Mutations in a minibinder designed against a bacterial LysR family transcriptional regulator

Target sequence: MVERTPRLRIIAATIGPGKANLLEHIAEERSISEAARQMKMSYKRAWQLIEALNTTFRRPLVESVAGGTQGGGSRLTPTGKRVLALYRELCAQSEAAGERELRALHRLLKTKPKPSAAKARR

Starting binder sequence: MTITLEEFIALLGDPDDPEPLSPRALRMIAADVEFNGTPPIPPGELTREEFIAAARRFADELEAQ

Predicted starting complex, target first:
């Protein structure tokens, strides 16, 4: 579908867009290996990011789900859901607060954007 | 099955990255594969059961150190 390039790349409490995106994929897929596949990253890299996330805050952000009639896998803990929500809200508030400046910066860009991709990063 | 930890980690990712995974990460990978997964390694290297057993064994070994 449409891929979004973030207008601001924010790092807060060691969480940046990459770690936030990984948490989102785990919440959706309930599988770290499938989240890694969706993000086109190696499985070891995904596990390393999860390990870093699980040691950054007072409680783990990602946990395994015990087997049963629904099967196992992975999910966000309540702390993981809260961290992701706070990060998303911080990004949204920051973009809203800087909207005038962001528009002015974009008017100064040399590139002509295509519908499916931003060229500014190339 | 006598795969080493170093060989196991190489199957999971970039062979030039020697950083080991923690016992917690190894147990999470095992749980992920046990219920819903294909091992996240090249086909034919380890069976599903071999992968889970290896990940659990290495987690136990690392904690015993």
């Amino acid at each position: 579908m449409v891929e979004r390039t973030p207008r601001l790349r924010i790092i807060a409490a060691t969480i940046g867009p990459g770690k936030a995106n990984l948490l989102e994929h785990i919440a959706e897929e309930r599988s770290i290996s499938e989240a890694a596949r969706q993000m086109k990253m190696s499985y070891k890299r995904a596990w390393q990011l999860i390990e870093a996330l699980n040691t950054t805050f007072r409680r783990p952000l990602v946990e395994s789900v015990a087997g049963g009639t629904q099967g196992g896998g992975s999910r966000l803990t309540p702390t993981g859901k809260r961290v992701l929500a706070l990060y998303r809200e911080l990004c949204a508030q920051s973009e809203a607060a800087g909207e005038r400046e962001l528009r002015a910066l974009h008017r100064l860009l040399k590139t002509k954007p295509k519908p499916s991709a931003a060229k500014a990063r190339r | 099955m006598t795969i080493t930890l170093e060989e196991f980690i190489a199957l999971l990712g970039d062979p030039d990255d020697p950083e080991p995974l923690s016992p917690r990460a190894l147990r999470m990978i095992a749980a992920d594969v046990e219920f819903n997964g294909t091992p996240p390694i090249p086909p034919g290297e380890l069976t599903r059961e071999e992968f889970i057993a290896a990940a659990r064994r290495f987690a136990d070994e690392l904690e015993a150190q």

All structures and binding effects described here are computed predictions, and none has been measured.

Variant 1. The binder takes G to Q at position 13 and L to R at 21, both in a loop, with F to Y at 35 and N to Q at 36 in helix 2. The starting design, which is the current lead, has no reliable placement on the target, so the old residues have no assignable contacts. Relative to the current lead, this variant is predicted to bind worse. It is also unplaced, leaving the cause unknown.

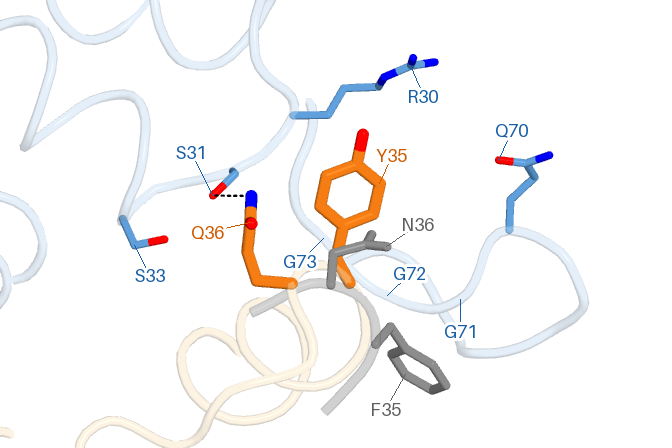
F to Y at 35 and N to Q at 36 with target R30, S33 and Q70 to G73, showing old side chains in gray, new ones in orange and target residues in blue. Throughout, dashed lines are the polar contacts of just the one model drawn; only those that persist from model to model count as bonds in the text.

Variant 2. The mutation is D to A at position 32, in helix 2, where the aspartate has no established partner. Predicted affinity for the target worsens. Alanine removes a charged hydrogen-bond acceptor, but with neither design reliably docked, the loss cannot be tied to a contact.

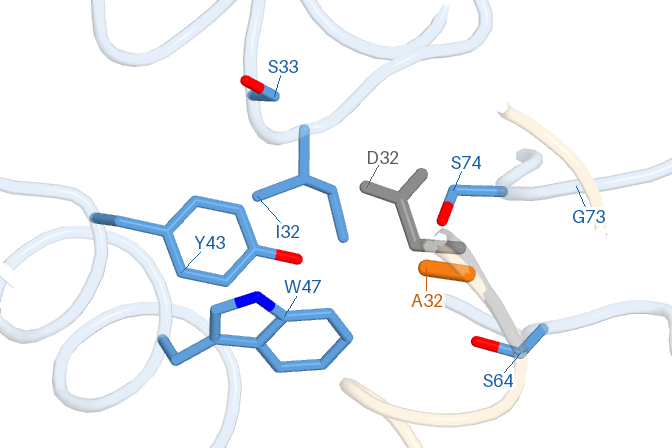
D to A at 32 with target Y43, W47, S64 and S74.

Variant 3. G to W at position 13 puts a large aromatic ring on a loop residue with no known contacts. The predicted outcome for engagement of the target is essentially no change, and the mutation is not kept. W13 does lie against target Y43, K44 and W47. That packing may be offset by the loss of glycine's backbone freedom.

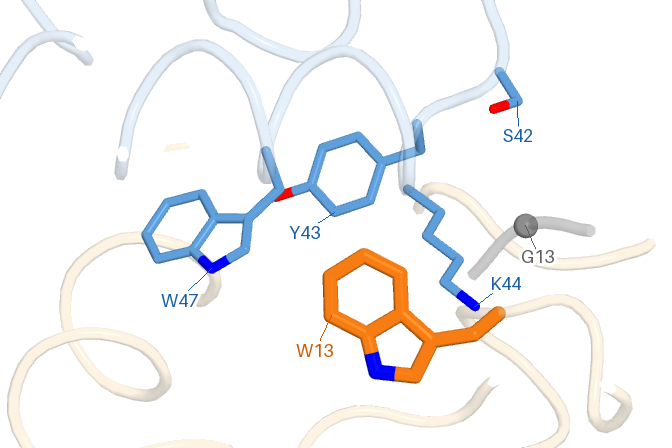
G to W at 13 with target S42, Y43, K44 and W47.

Variant 4. The same unplaced glycine is changed again, G to L at position 13. Compared with the current lead, the variant is expected to bind worse. No dependable pose emerges. Leucine may restrict the loop without offering tryptophan's broad packing surface.

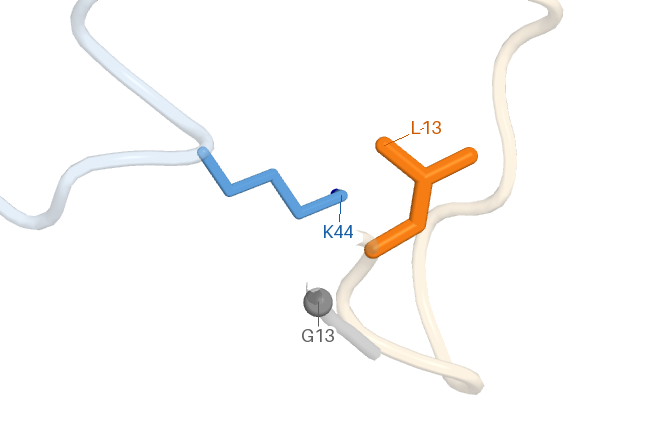
G to L at 13 with target K44, the old binder overlaid on the new pose.

Variant 5. I to E at position 9, in helix 1, accompanies R to H at 24, M to S at 28 and D to M at 32, in helix 2. None of the old residues has a defined partner. Predicted affinity falls. The binding mode stays unresolved, and no single mutation can be blamed.

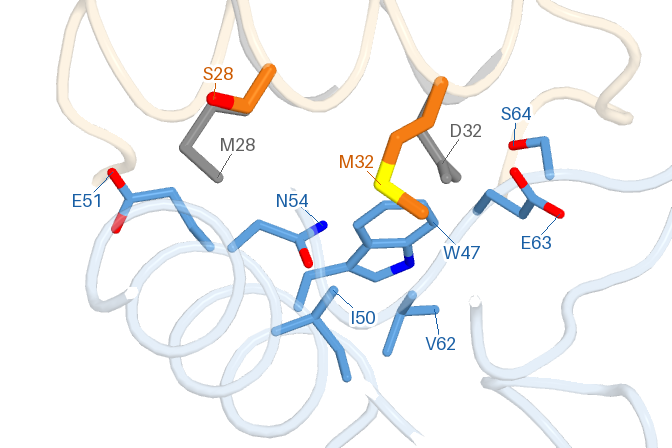
D to M at 32 and M to S at 28 with target W47, I50, N54 and S64, the old binder overlaid on the new pose.

Variant 6. L to F at position 21 exchanges a branched loop side chain, with no assigned contacts, for a flat ring. The computed effect on engagement is a loss. The ring may fit less well, though there is no trustworthy pose to confirm this.

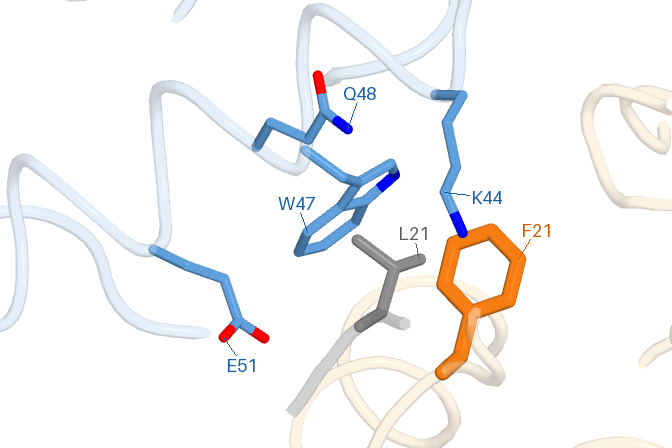
L to F at 21 with target K44, W47, Q48 and E51.

Variant 7. R to L at position 24 removes a positive charge from helix 2, where the arginine has no defined contact. Relative to the current lead, this variant is predicted to bind better, and it becomes the new lead. The binder now has a credible pose, with L24 grazing E51 and T55 on a target helix. Such faint contact does not itself explain the gain.

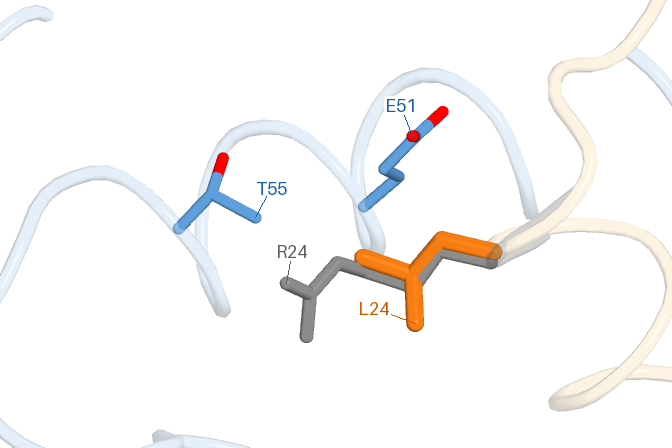
R to L at 24 with target E51 and T55, the old binder overlaid on the new pose.

Variant 8. The mutation is A to M at position 25, where the helix 2 alanine lightly touches target E51. Predicted affinity worsens. The pose becomes uncertain, suggesting that the helix sits too close to the target here to admit a long side chain.

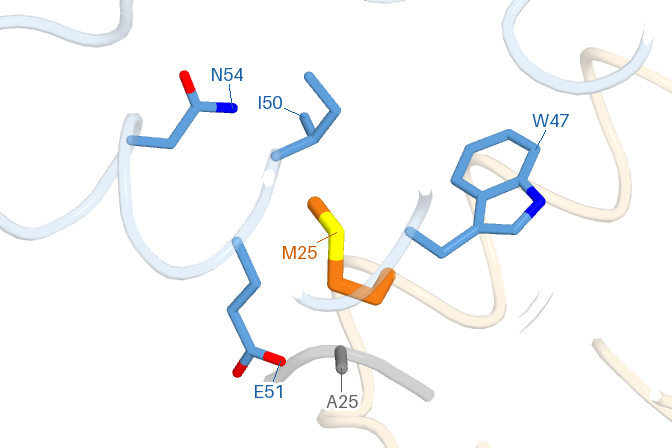
A to M at 25 with target W47, I50, E51 and N54.

Variant 9. I to G at position 9 is paired with L to R at 24. Binder I9 rests against target K44, while L24 brushes target E51 and T55. The predicted outcome is a large loss. The model no longer settles on a pose. Glycine removes the side chain that meets K44 and may loosen helix 1, but the restored arginine could also contribute.

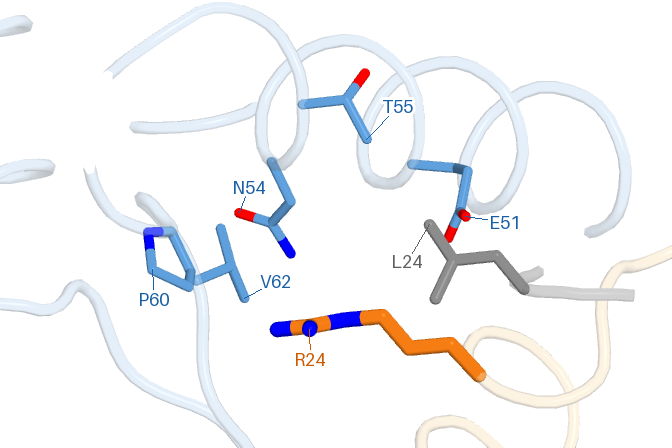
L to R at 24 with target E51, N54 and T55.

Variant 10. Helix 2 takes M to N at position 28 and F to Q at 35. Binder M28 lies against target W47, I50 and N54, and F35 covers target S64, V65 and A66, where a strand runs into a loop. Against the current lead, the variant is predicted to bind worse. Its placement is unreliable, plausibly because polar amides replace side chains suited to largely nonpolar packing.

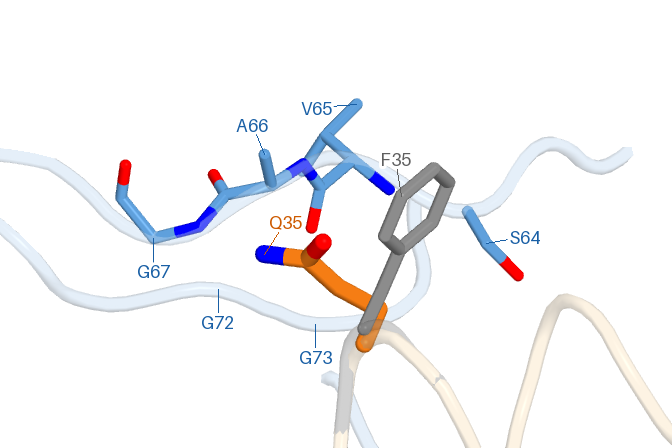
F to Q at 35 with target S64, V65 and A66, the variant overlaid on the earlier pose.

Variant 11. The mutations are E to D at position 19, in the loop, and V to I at 33, in helix 2. Binder E19 has a backbone hydrogen bond to target K44, and V33 just reaches target Y43. Predicted affinity improves greatly, and both mutations pass into the new lead. The new residues keep those same contacts, while binder N36 gains packing on target G72 and binder P40 on target S33. A subtle reseating of the binder may be responsible, but neither mutation can be credited alone.

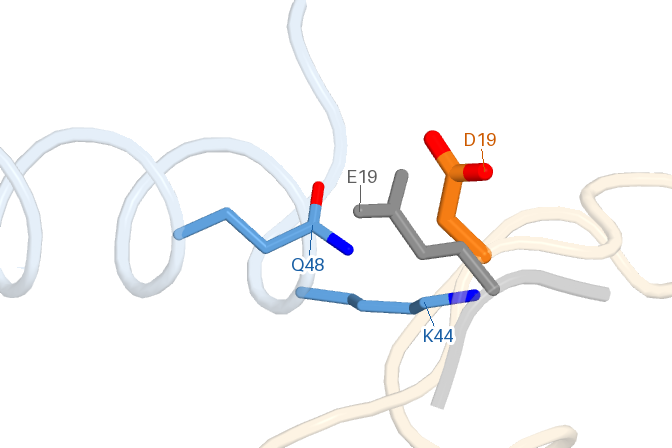
E to D at 19 with target K44 and Q48.

Variant 12. D to S at position 14 neutralizes a loop residue that skims target S42. The predicted outcome for engagement is a loss. S14 has no persistent target contact, and binder P40 loses its packing on target S33. The mutation may shift the loop, although these small differences are an incomplete explanation.

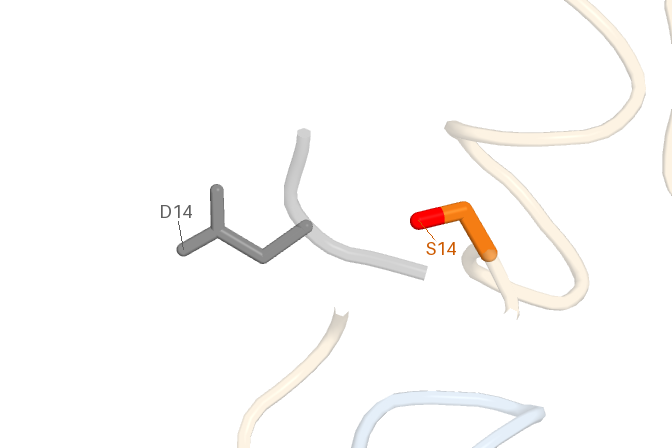
D to S at 14, the old binder overlaid on the new pose, with no target residue near enough to draw.

Variant 13. This variant combines D to S at position 17, L to Y at 21, D to S at 32 and N to H at 36. In the loop, D17 forms a salt bridge and a backbone hydrogen bond with target K44, against which L21 also packs. In helix 2, D32 lies against target W47 and S64 and hydrogen-bonds to target S64 and S74, while N36 meets target G72. Relative to the current lead, the variant is expected to bind far worse. No reliable pose remains. Serine is uncharged and shorter than aspartate, so both polar anchors may fail, though the individual effects are not separable.

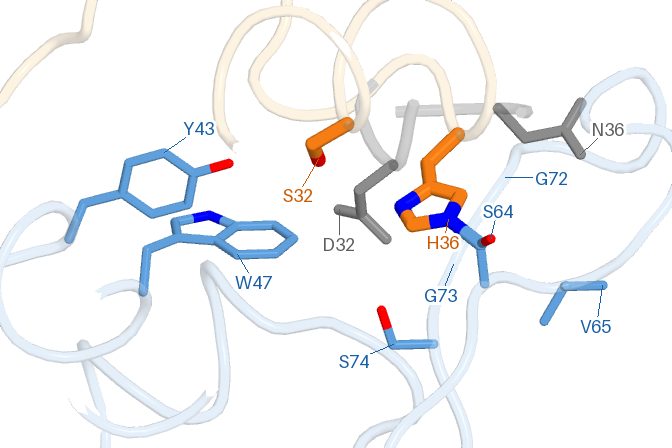
N to H at 36 and D to S at 32 with target W47, S64, G72 and S74.

Variant 14. The loop takes G to K at position 13, P to E at 20 and S to H at 22, alongside N to V at 36 in helix 2. Binder G13 grazes target S42 and K44, P20 makes a backbone hydrogen bond to target Q48, S22 hydrogen-bonds to target E51, and N36 rests on target G72. Predicted affinity drops sharply. The docking becomes uncertain. Possible causes include a new positive charge beside target K44 and a loop reshaped by losing glycine and proline.

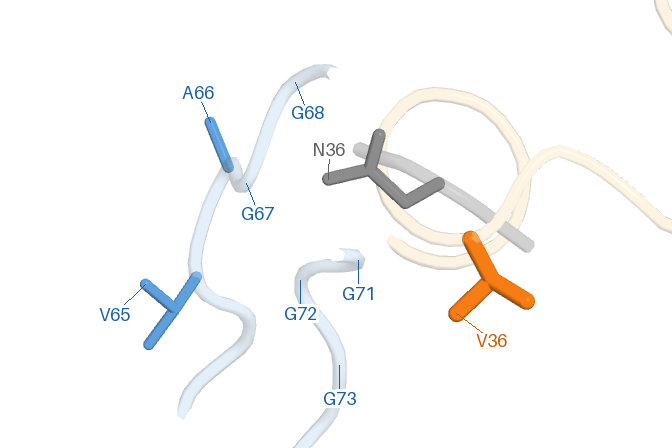
N to V at 36 with target V65, A66, G72 and G73, the variant overlaid on the earlier pose.

Variant 15. I to N at position 9 is paired with L to R at 24. The old residues pack against target K44 and E51, respectively. The computed outcome is about no change, so the current lead stands. N9 keeps the packing on K44 and adds a hydrogen bond, and R24 lies along both E51 and T55. Binder L21 gains contact with target Q48, but binder M28 and N36 lose contact with target E51 and G72. These changes may cancel, and arginine at 24 is evidently tolerated in this setting.

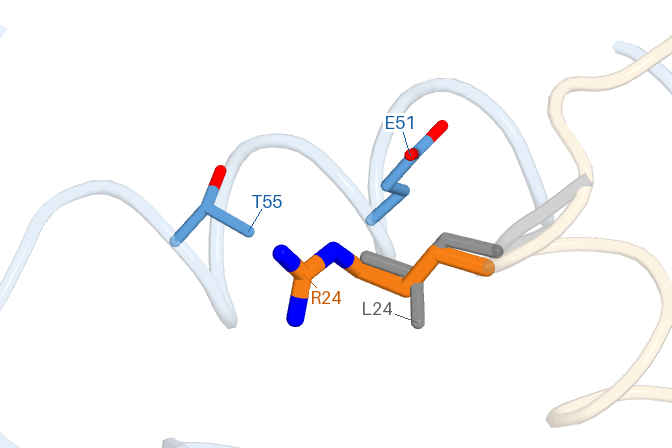
L to R at 24 with target E51 and T55.

Variant 16. D to A at position 32 and F to A at 35 shorten neighbors on one face of helix 2. Binder D32 contacts target W47 and hydrogen-bonds to target S64 and S74, and F35 covers target S64 to A66. Compared with the current lead, the variant is predicted to bind far worse. It has no dependable placement, likely because methyl groups can supply neither the hydrogen bonds nor the ring's packing area.

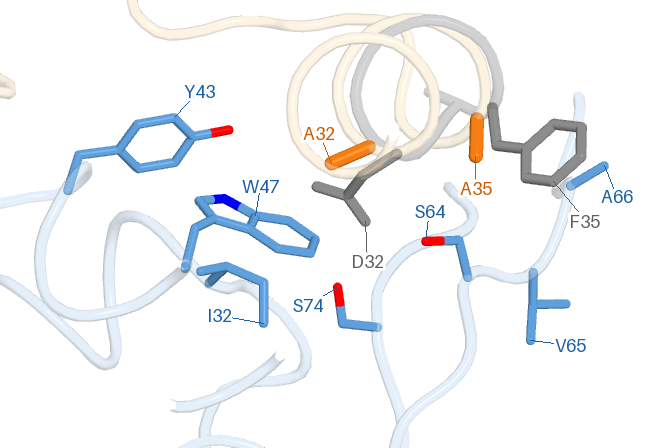
D to A at 32 and F to A at 35 with target W47, S64, V65, A66 and S74, the variant overlaid on the earlier pose.

Variant 17. The mutations are I to N at position 9, D to S at 14, L to R at 24 and E to V at 45. Binder I9 packs on target K44, D14 skims target S42 and L24 meets target E51, while E45, in a later loop, has no lasting target contact. Predicted affinity improves, and all four are carried forward. N9 only brushes K44, S14 still skims S42, R24 spans E51 and T55, and V45 stays clear of the target. Binder D17 gains packing on target K44 and D19 a backbone hydrogen bond to target Q48, while P40 leaves target S33. A better-seated loop may explain the gain, which belongs to the combination: in the predictions, S14 alone is unfavorable, N9 with R24 is neutral, and V45 is never tested alone.

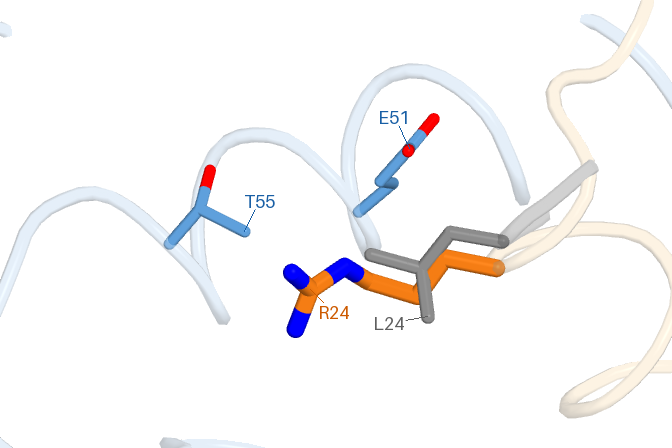
L to R at 24 with target E51 and T55.

Variant 18. Helix 2 takes M to F at position 28 and D to K at 32. Binder M28 packs against target W47 and N54, and D32 touches target W47 and hydrogen-bonds to target S64 and S74. The predicted outcome for engagement is a large loss. The pose is no longer reliable. Lysine cannot accept hydrogen bonds from the serines, and a rigid ring may not fit where flexible methionine does, so either could be responsible.

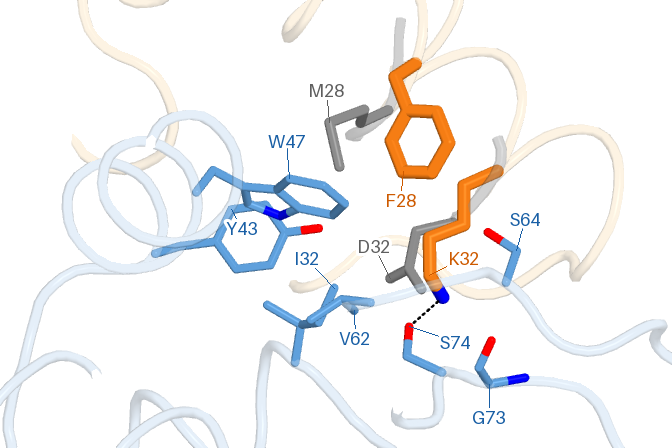
D to K at 32 and M to F at 28 with target Y43, W47, S64 and S74.

The best design overall is variant 17, which has a confidently modelled interface and is predicted to bind far better than the start. It carries N9, S14, D19, I33 and V45, with position 24 back to arginine.

Final binder sequence: MTITLEEFNALLGSPDDPDPLSPRALRMIAADIEFNGTPPIPPGVLTREEFIAAARRFADELEAQ

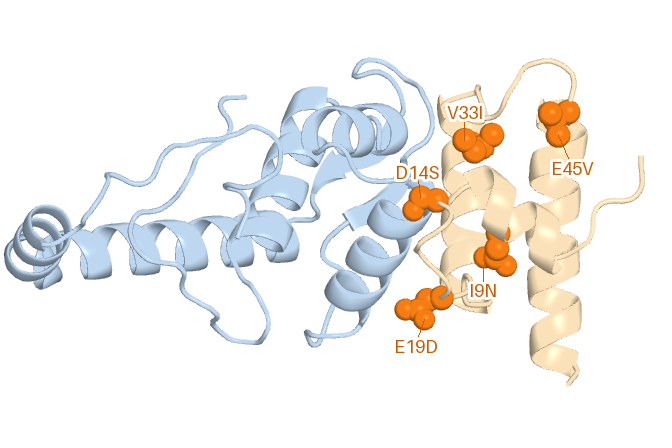
The whole final complex, with the target in pale blue, the binder in pale orange and side chains that differ from the start as orange spheres.

The predictions favor a binder whose loop wraps target K44. Binder D17 supplies the complementary negative charge, L21 supplies aliphatic packing, and L12, D17 and D19 make backbone hydrogen bonds to this lysine. Nearby, binder D19 bonds to target Q48, and the small hydroxyl side chain of S22 bonds to target E51.

Along helix 2, the models favor a small residue at 25 against target E51, flexible methionine at 28 against target W47 and N54, and a branched hydrophobic residue at 29 against target Y43 and W47. Binder L12 and P40 also cover target Y43. Aspartate at 32 suits target S64 and S74, phenylalanine at 35 suits target S64 to A66, and asparagine at 36 rests on target G73. Position 24 accommodates leucine or arginine, depending on the rest of the sequence.

The predictions argue against added bulk at 25, aromatic rings at 21, and replacing M28, D32 or F35, although the evidence for those last positions comes mostly from combined mutations. The predicted gains come with conservative or peripheral mutations that leave these central side chains intact.